# Fitting a minibinder to a plant DUF1499 domain

The target is a DUF1499 domain-containing protein from Streptophyta, and the site on it poses a mixed chemical problem. Its loops present phenylalanines and leucines that favor nonpolar partners, but these lie beside backbone groups and charged side chains that are costly to take out of water. A binder has to cover the greasy parts while satisfying the polar ones.

Target sequence: MAGLSVKGLTLKCTPNQYLVAPAGYAASDPHDQPPRFDKPAGEVAAAWKRFVSTQPRTTLVAEREGGLKQHHTQTSFLFRFVDDIYSEFIPLEDNQSTVAIYSASRVGYGDLGANAKRIKSWLAGLKSAL

Starting binder, 83 residues: MKKEEKKEILKEAIEYAKKHGRDELYNNALTLLKMVEENGDEIDLLINLAGFIGFMKKYGVPDEERERILEKIKRLAEDIRKQ

Folding the sequences together gives this model.
């Protein structure tokens, strides 16, 4: 992922992925729209980094722009599958922010909705941490 | 779906693996059962169930019993997704 950003992202052809992003941000249509936060992007990014660090078998592998762009991996317990999670925190006016998150499995065809559930679960955890 | 129903599906997968003498299927099904018993992470369970379906297709005998078990595993995954 160039610059760890999902801007201009085209979704792959397999169902083992999920994208939450503002309309028009990626080249492909997202599966869902992100929430808005009544906090600056930097604060939300820091909370995300702290929350995600508590998730099992999850590693921060790279970050850019002071943490406004983050790349994590999560490895499954039994089959050792690796999923990539790209998160991007976008400033809005009036000290608000939003997010673009892409979660995708490196191998396989289907994920039984795991990538979608990860984004939804982690966003719920982020909201609770703010 | 209640935890006991989830466990019964995985016990069926274990019995299938024992019947066909497939140690790999047996060990993986036993591990999935332990994950359910220990209230394992739902995201992780979905990912590993997707892998197990692939494993069943690769190493299982392509018969009606396998398909019945695969359908039950898919229903388990659907239930986890909706939680």

All structures here are models, so read every effect on binding as a prediction rather than a measurement. Each variant carries one substitution in the binder and is compared with the baseline, the best design up to that point.

## 1. Y26R

The binder's Tyr26, in helix 2, has no steady contact with the target. Replacing it with arginine is predicted to be beneficial. Arg26 makes no steady contact either, so the effect is presumably indirect, perhaps through the binder's fold or overall charge. Y26R enters the baseline.

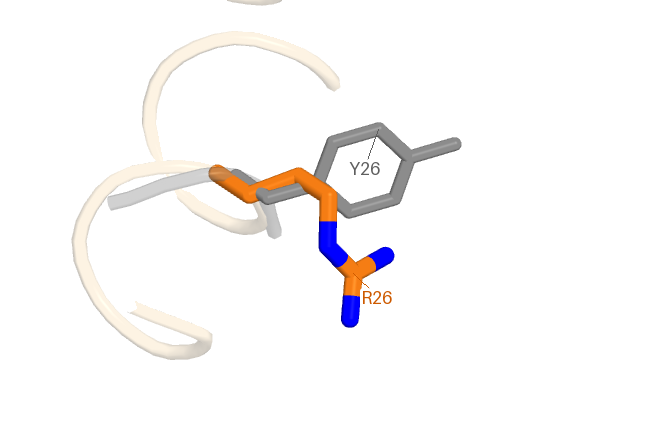
Y26R, with the old binder laid onto the new pose and the old side chain gray, the new one orange and no target residue (blue in these close-ups) near enough to draw. These views use one predicted model apiece and draw its polar contacts as dashes; the text counts only contacts that most of the models share.

## 2. Q83N

Gln83, the binder's last residue, only grazes the target's Lys117. Shortening it to asparagine is predicted to be neutral. Asn83 is just as marginal a partner for Lys117, while elsewhere the binder's Asn28 picks up contact with the target's Phe79. A chain end this loosely engaged probably contributes little, and Gln83 stays.

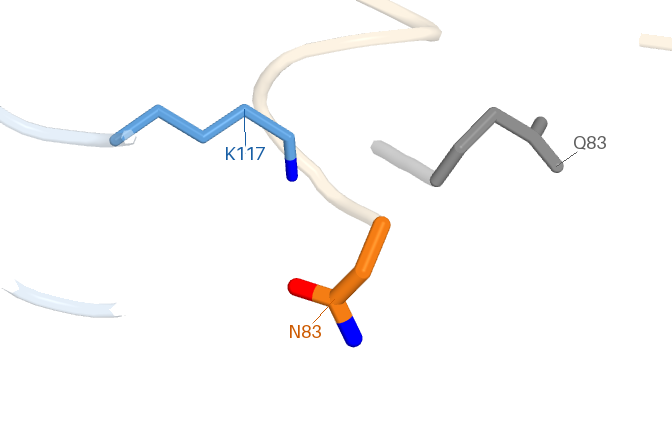
Q83N beside the target's Lys117.

## 3. N48D

In the current baseline, Asn48 of binder helix 3 rests against the target's Phe81. Aspartate, similar in shape but negatively charged, comes out ahead in the prediction.

Asp48 hydrogen-bonds to the target's Ser76 and to the backbone of Phe77, Leu78 and Phe79, and it lies against the last two. Asn48 has much of this network in the starting model, so a likely reading is that the carboxylate holds it more reliably: both its oxygens can accept hydrogen bonds from backbone NH groups. The binder's Asn28 also gains contact with target Phe79, while its Ile43 loses packing against target Lys117, and its Asp44 against target Arg57 and Ser76. N48D is carried forward.

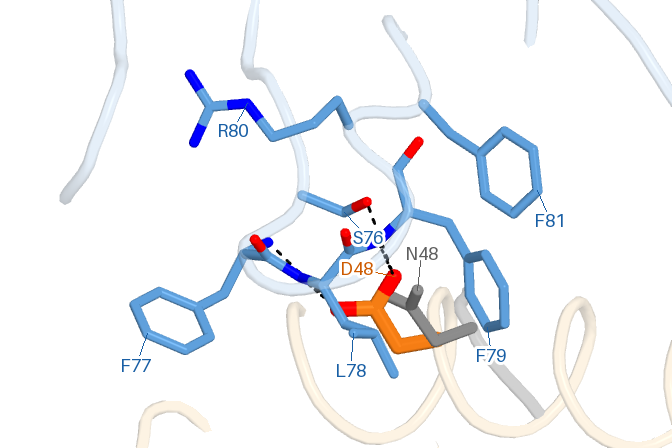
N48D with the target's Ser76 through Phe81.

## 4. L46F

Leu46, in binder helix 3, sits against Ala114 and Lys117 on a target helix. With phenylalanine here, predicted affinity falls sharply. The variant has no reliable modeled placement, so its contacts cannot be read. A rigid aromatic ring may not fit the space that leucine fills, and the baseline is unchanged.

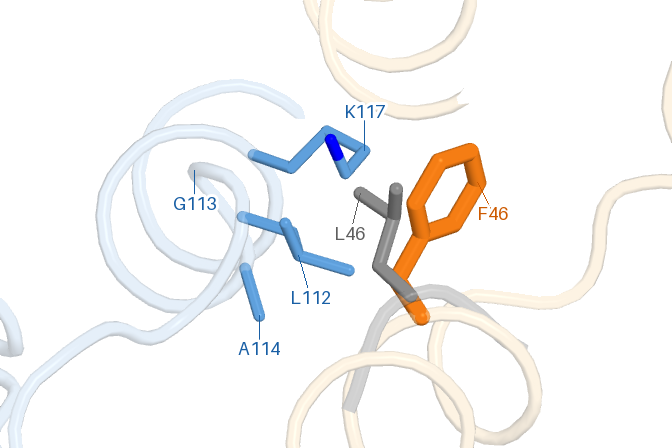
L46F near the target's Leu112, Gly113, Ala114 and Lys117.

## 5. L46Y

Tyrosine now replaces the binder's Leu46 in its spot against the target's Ala114 and Lys117. This variant is predicted to bind much worse, and again no trustworthy complex emerges. A hydroxyl does not rescue the ring, which is consistent with a problem of size or shape. Leu46 remains.

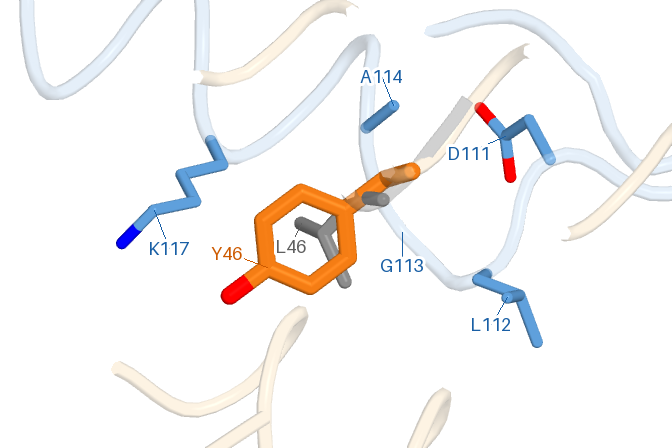
L46Y near the target's Asp111 through Ala114 and Lys117.

## 6. R81W

Arg81, in binder helix 4, leans on the target's Gly113. Substituting tryptophan leaves predicted binding about the same.

Trp81 spreads over the target's Gly113, Ala116 and Lys120, hydrogen-bonds to the Gly113 backbone, and uses its own backbone to bond with Lys117. The contacts do not explain why this broader footprint brings no gain, but they show that touching more of the target need not improve a design. Arg81 is kept.

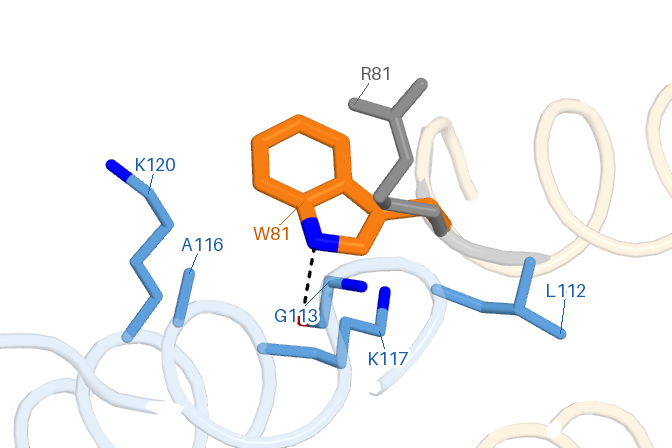
R81W with the target's Leu112, Gly113, Ala116, Lys117 and Lys120.

## 7. I47Y

The binder's Ile47, in helix 3, nestles among the target's Ser76, Phe81 and Ala114. Tyrosine is predicted to be strongly deleterious.

Tyr47 keeps those neighbors, reaches the target's Asp83 and Asp111, and hydrogen-bonds to its Asp83 and Ser105. The binder's Asp44 also gains packing against target Phe77, and its Gln83 a backbone hydrogen bond to target Lys117. These additions look attractive, so the cost probably lies in crowding the pocket or in shielding its acidic groups from water. The baseline retains Ile47.

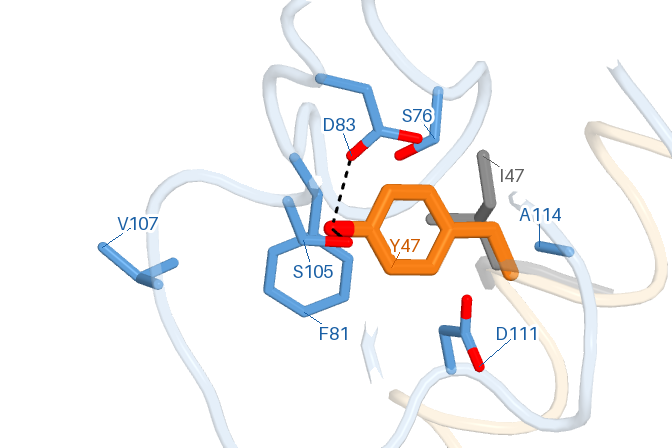
I47Y among the target's Ser76, Phe81, Asp83, Ser105, Val107, Asp111 and Ala114.

## 8. L46E

Glutamate puts a negative charge where the binder's Leu46 meets the target's Ala114 and Lys117. It comes out far behind in the prediction, with no dependable binding arrangement. Although the nearby lysine could in principle offer a salt bridge, the position seems to need leucine's nonpolar surface as well as its size. The substitution is dropped.

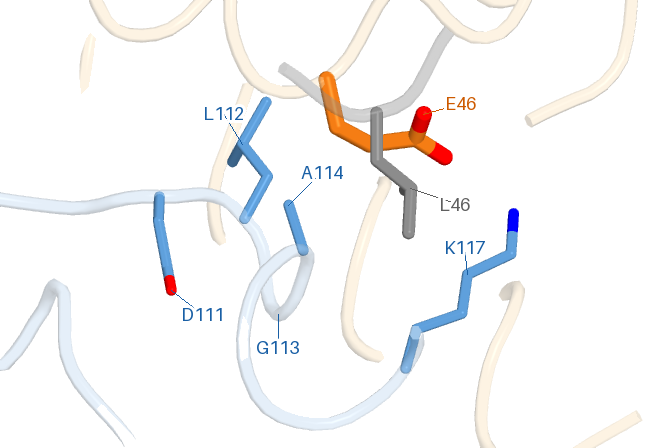
L46E near the target's Asp111 through Ala114 and Lys117.

## 9. Q83E

The binder's terminal Gln83, which just brushes the target's Lys117, becomes glutamate. The predicted effect is neutral. Glu83 still makes only glancing contact and forms no salt bridge, perhaps because a mobile, water-exposed chain end holds such a pair poorly. The baseline keeps Gln83.

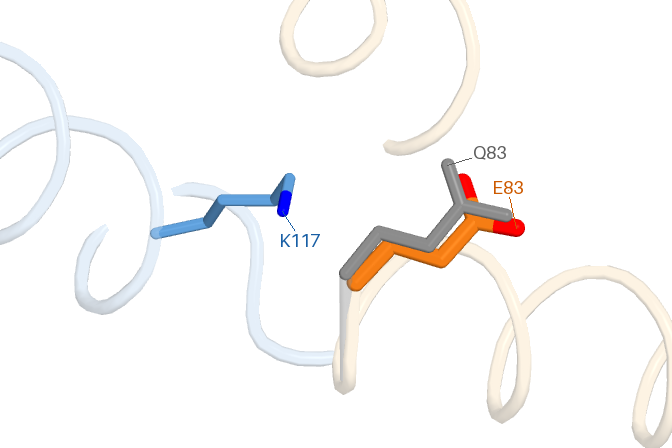
Q83E beside the target's Lys117.

## 10. D48S

Serine replaces the binder's Asp48, which hydrogen-bonds to the target's Ser76 and the backbone of Phe77 through Phe79. Predicted affinity falls.

Ser48 touches the target's Leu78 but makes none of those bonds, probably because a short, neutral hydroxyl cannot stand in for a carboxylate. The binder's Asp44 gains packing against target Arg57 and Ser76 and a bond to the Phe77 backbone, apparently without making up the difference. Asp48 stays.

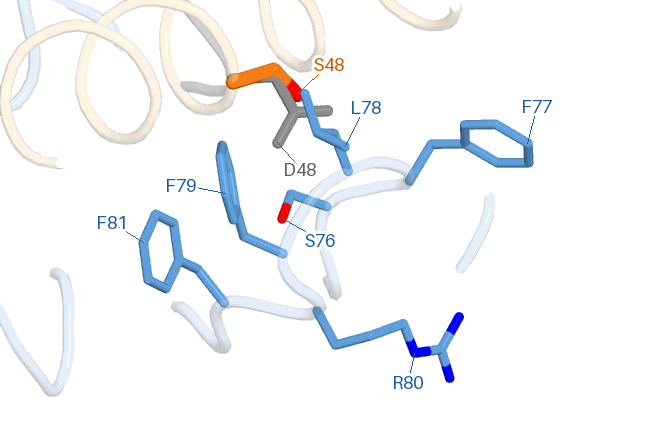
D48S with the target's Ser76 through Phe81.

## 11. N28A

Asn28, in binder helix 2, lies against the target's Leu78 and Phe79. Trimming it to alanine makes no appreciable difference to predicted binding. Ala28 hardly reaches either residue, which suggests that the asparagine's contact is worth little. With no gain, Asn28 is retained.

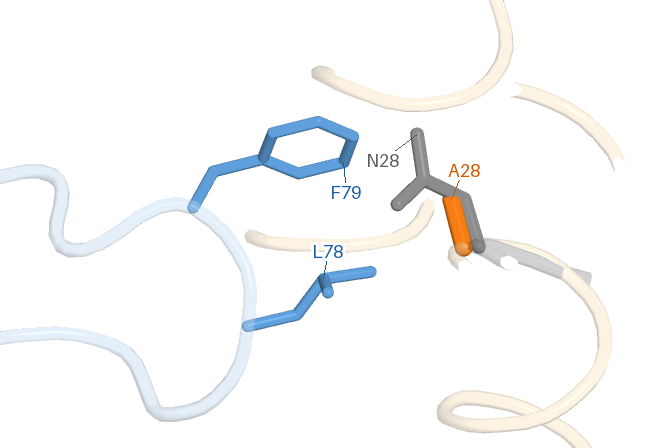
N28A near the target's Leu78 and Phe79.

## 12. I80R

Ile80, in binder helix 4, hydrogen-bonds through its backbone to the target's Lys117. The arginine variant is predicted to bind far worse.

Arg80 has no steady target contact, and distant parts of the interface change too. The binder's Asn28, Thr31 and Asp41 lose the target's Leu78, Phe77 and Pro56, respectively, while its Leu49 meets target Leu112. Arginine has the same backbone groups, so the side chain is the likely cause, either by disturbing the binder's helix packing or by repelling Lys117. Ile80 remains.

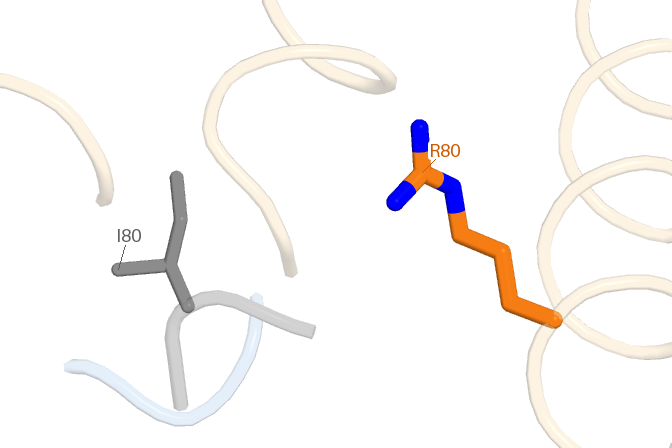
I80R, with the old binder laid onto the new pose and no target residue near enough to draw.

## 13. D48I

Isoleucine takes the place of the binder's Asp48, the hydrogen-bond partner of the target's Ser76 and the Phe77 through Phe79 backbone. The change is predicted to be highly deleterious, and the modeled placement becomes unreliable. Despite the loop's greasy side chains, this position faces polar groups, which isoleucine would probably cover without satisfying. The baseline stands.

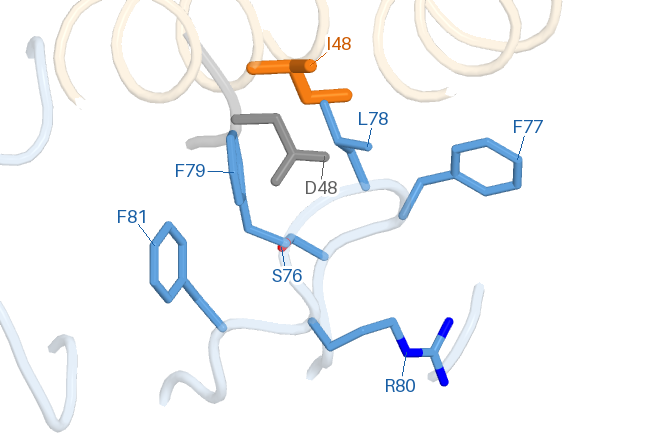
D48I, with the variant laid onto the earlier design's pose beside the target's Ser76 through Phe81.

## 14. L46Q

Glutamine, polar but uncharged, replaces the binder's Leu46 against the target's Ala114 and Lys117. Predicted affinity drops steeply, and no convincing complex is found. Charge alone is therefore unlikely to explain the glutamate result. Together with the aromatic variants, this points to a need for a compact aliphatic side chain, and Leu46 is kept.

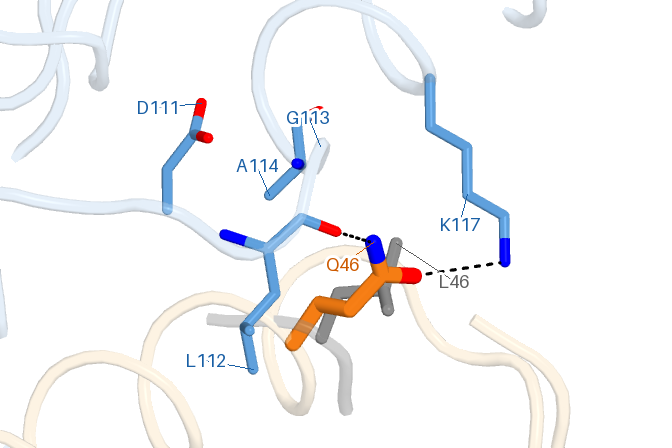
L46Q near the target's Asp111 through Ala114 and Lys117.

## 15. A77G

The binder's Ala77, in helix 4, touches the target's Leu112. Removing its methyl group gives a variant that comes out far behind in the prediction.

Gly77 has no steady target contact. The binder's Leu46 and Leu49 now meet target Leu112, and its Phe55 meets target Phe81, while the contacts with target Leu78, Phe77 and Pro56 that I80R loses disappear here too. Glycine both removes a packing surface and tends to weaken helices, and either could shift the binder. Ala77 stays.

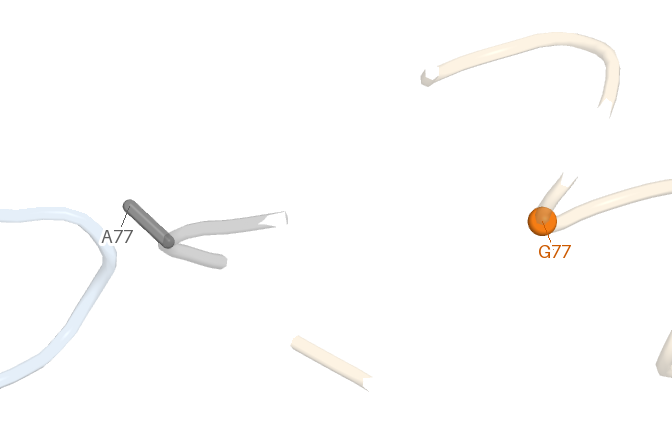
A77G, with the old binder laid onto the new pose and no target residue near enough to draw.

## 16. D48E

Glutamate lengthens the binder's Asp48 by one methylene, keeping the carboxylate that bonds to the target's Ser76 and the Phe77 through Phe79 backbone. The variant is predicted to bind much worse.

Glu48 makes hydrogen bonds to the same partners and lies against the target's Ser76, Phe77 and Leu78, though no longer Phe79. The binder's Asp44 adds a bond to the target's Phe77 backbone. The contacts alone do not explain so large a loss, but the longer, more flexible chain may reach these partners only with strain. Asp48 is retained.

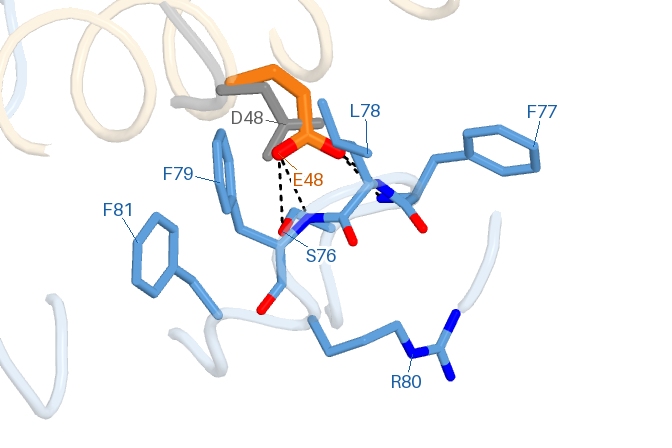
D48E with the target's Ser76 through Phe81.

## 17. I14A

Ile14, in binder helix 1, has no steady contact with the target. With alanine in its place, predicted affinity rises. Ala14 makes no steady contact either, so the interface offers no explanation, although alanine's preference for helices may help the fold. I14A joins the baseline.

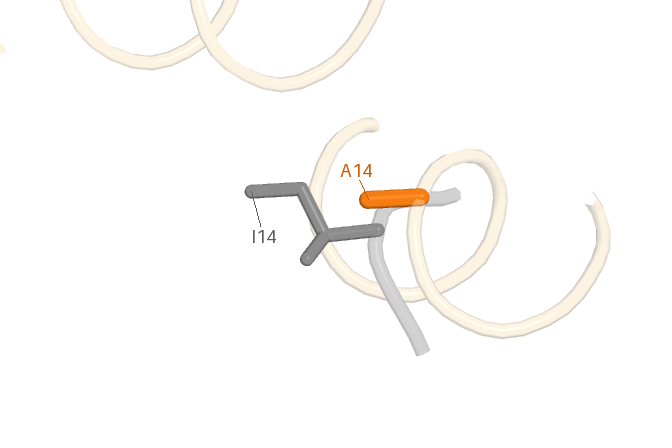
I14A, with no target residue near enough to draw.

## The resulting design

The best design overall is I14A/Y26R/N48D. It is predicted to bind far better than the starting binder, and its interface is modeled with confidence.

Final sequence: MKKEEKKEILKEAAEYAKKHGRDELRNNALTLLKMVEENGDEIDLLIDLAGFIGFMKKYGVPDEERERILEKIKRLAEDIRKQ

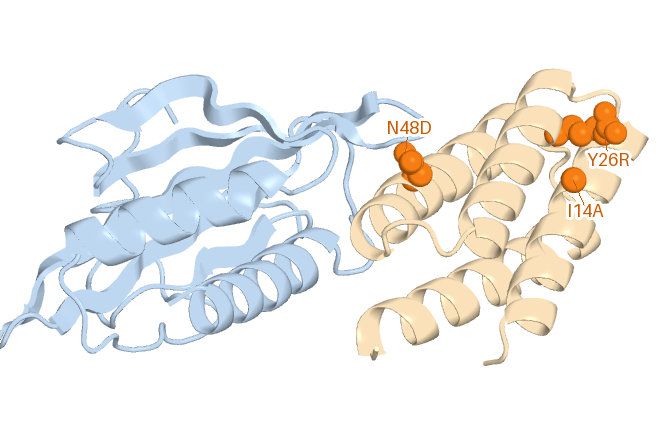
The final complex, with the target pale blue, the binder pale orange and the side chains of I14A/Y26R/N48D as orange spheres.

## What this target wants from a binder

The predictions favor an interface centered on binder helix 3. Position 48 does best with aspartate, whose short carboxylate engages the target's Ser76 and the backbone of Phe77 through Phe79. Asparagine and serine fare worse, and isoleucine and glutamate far worse. Next to it, compact aliphatic side chains are favored: Leu46 against the target's Ala114 and Lys117, and Ile47 against its Ser76, Phe81 and Ala114. Avoid aromatic rings at either position, and polar side chains at 46.

In binder helix 4, the predictions favor Ala77 over glycine beside the target's Leu112, and Ile80 over arginine. The final model also has salt bridges from binder Glu42 to target Lys117 and from binder Asp44 to target Arg57, though no variant tests them.

Binder positions 28, 81 and 83 tolerate the substitutions tried but gain nothing, while Ala14 and Arg26 help without steady target contact. Overall, the predictions favor a close match of size and polarity at the center of the site over simply adding contacts.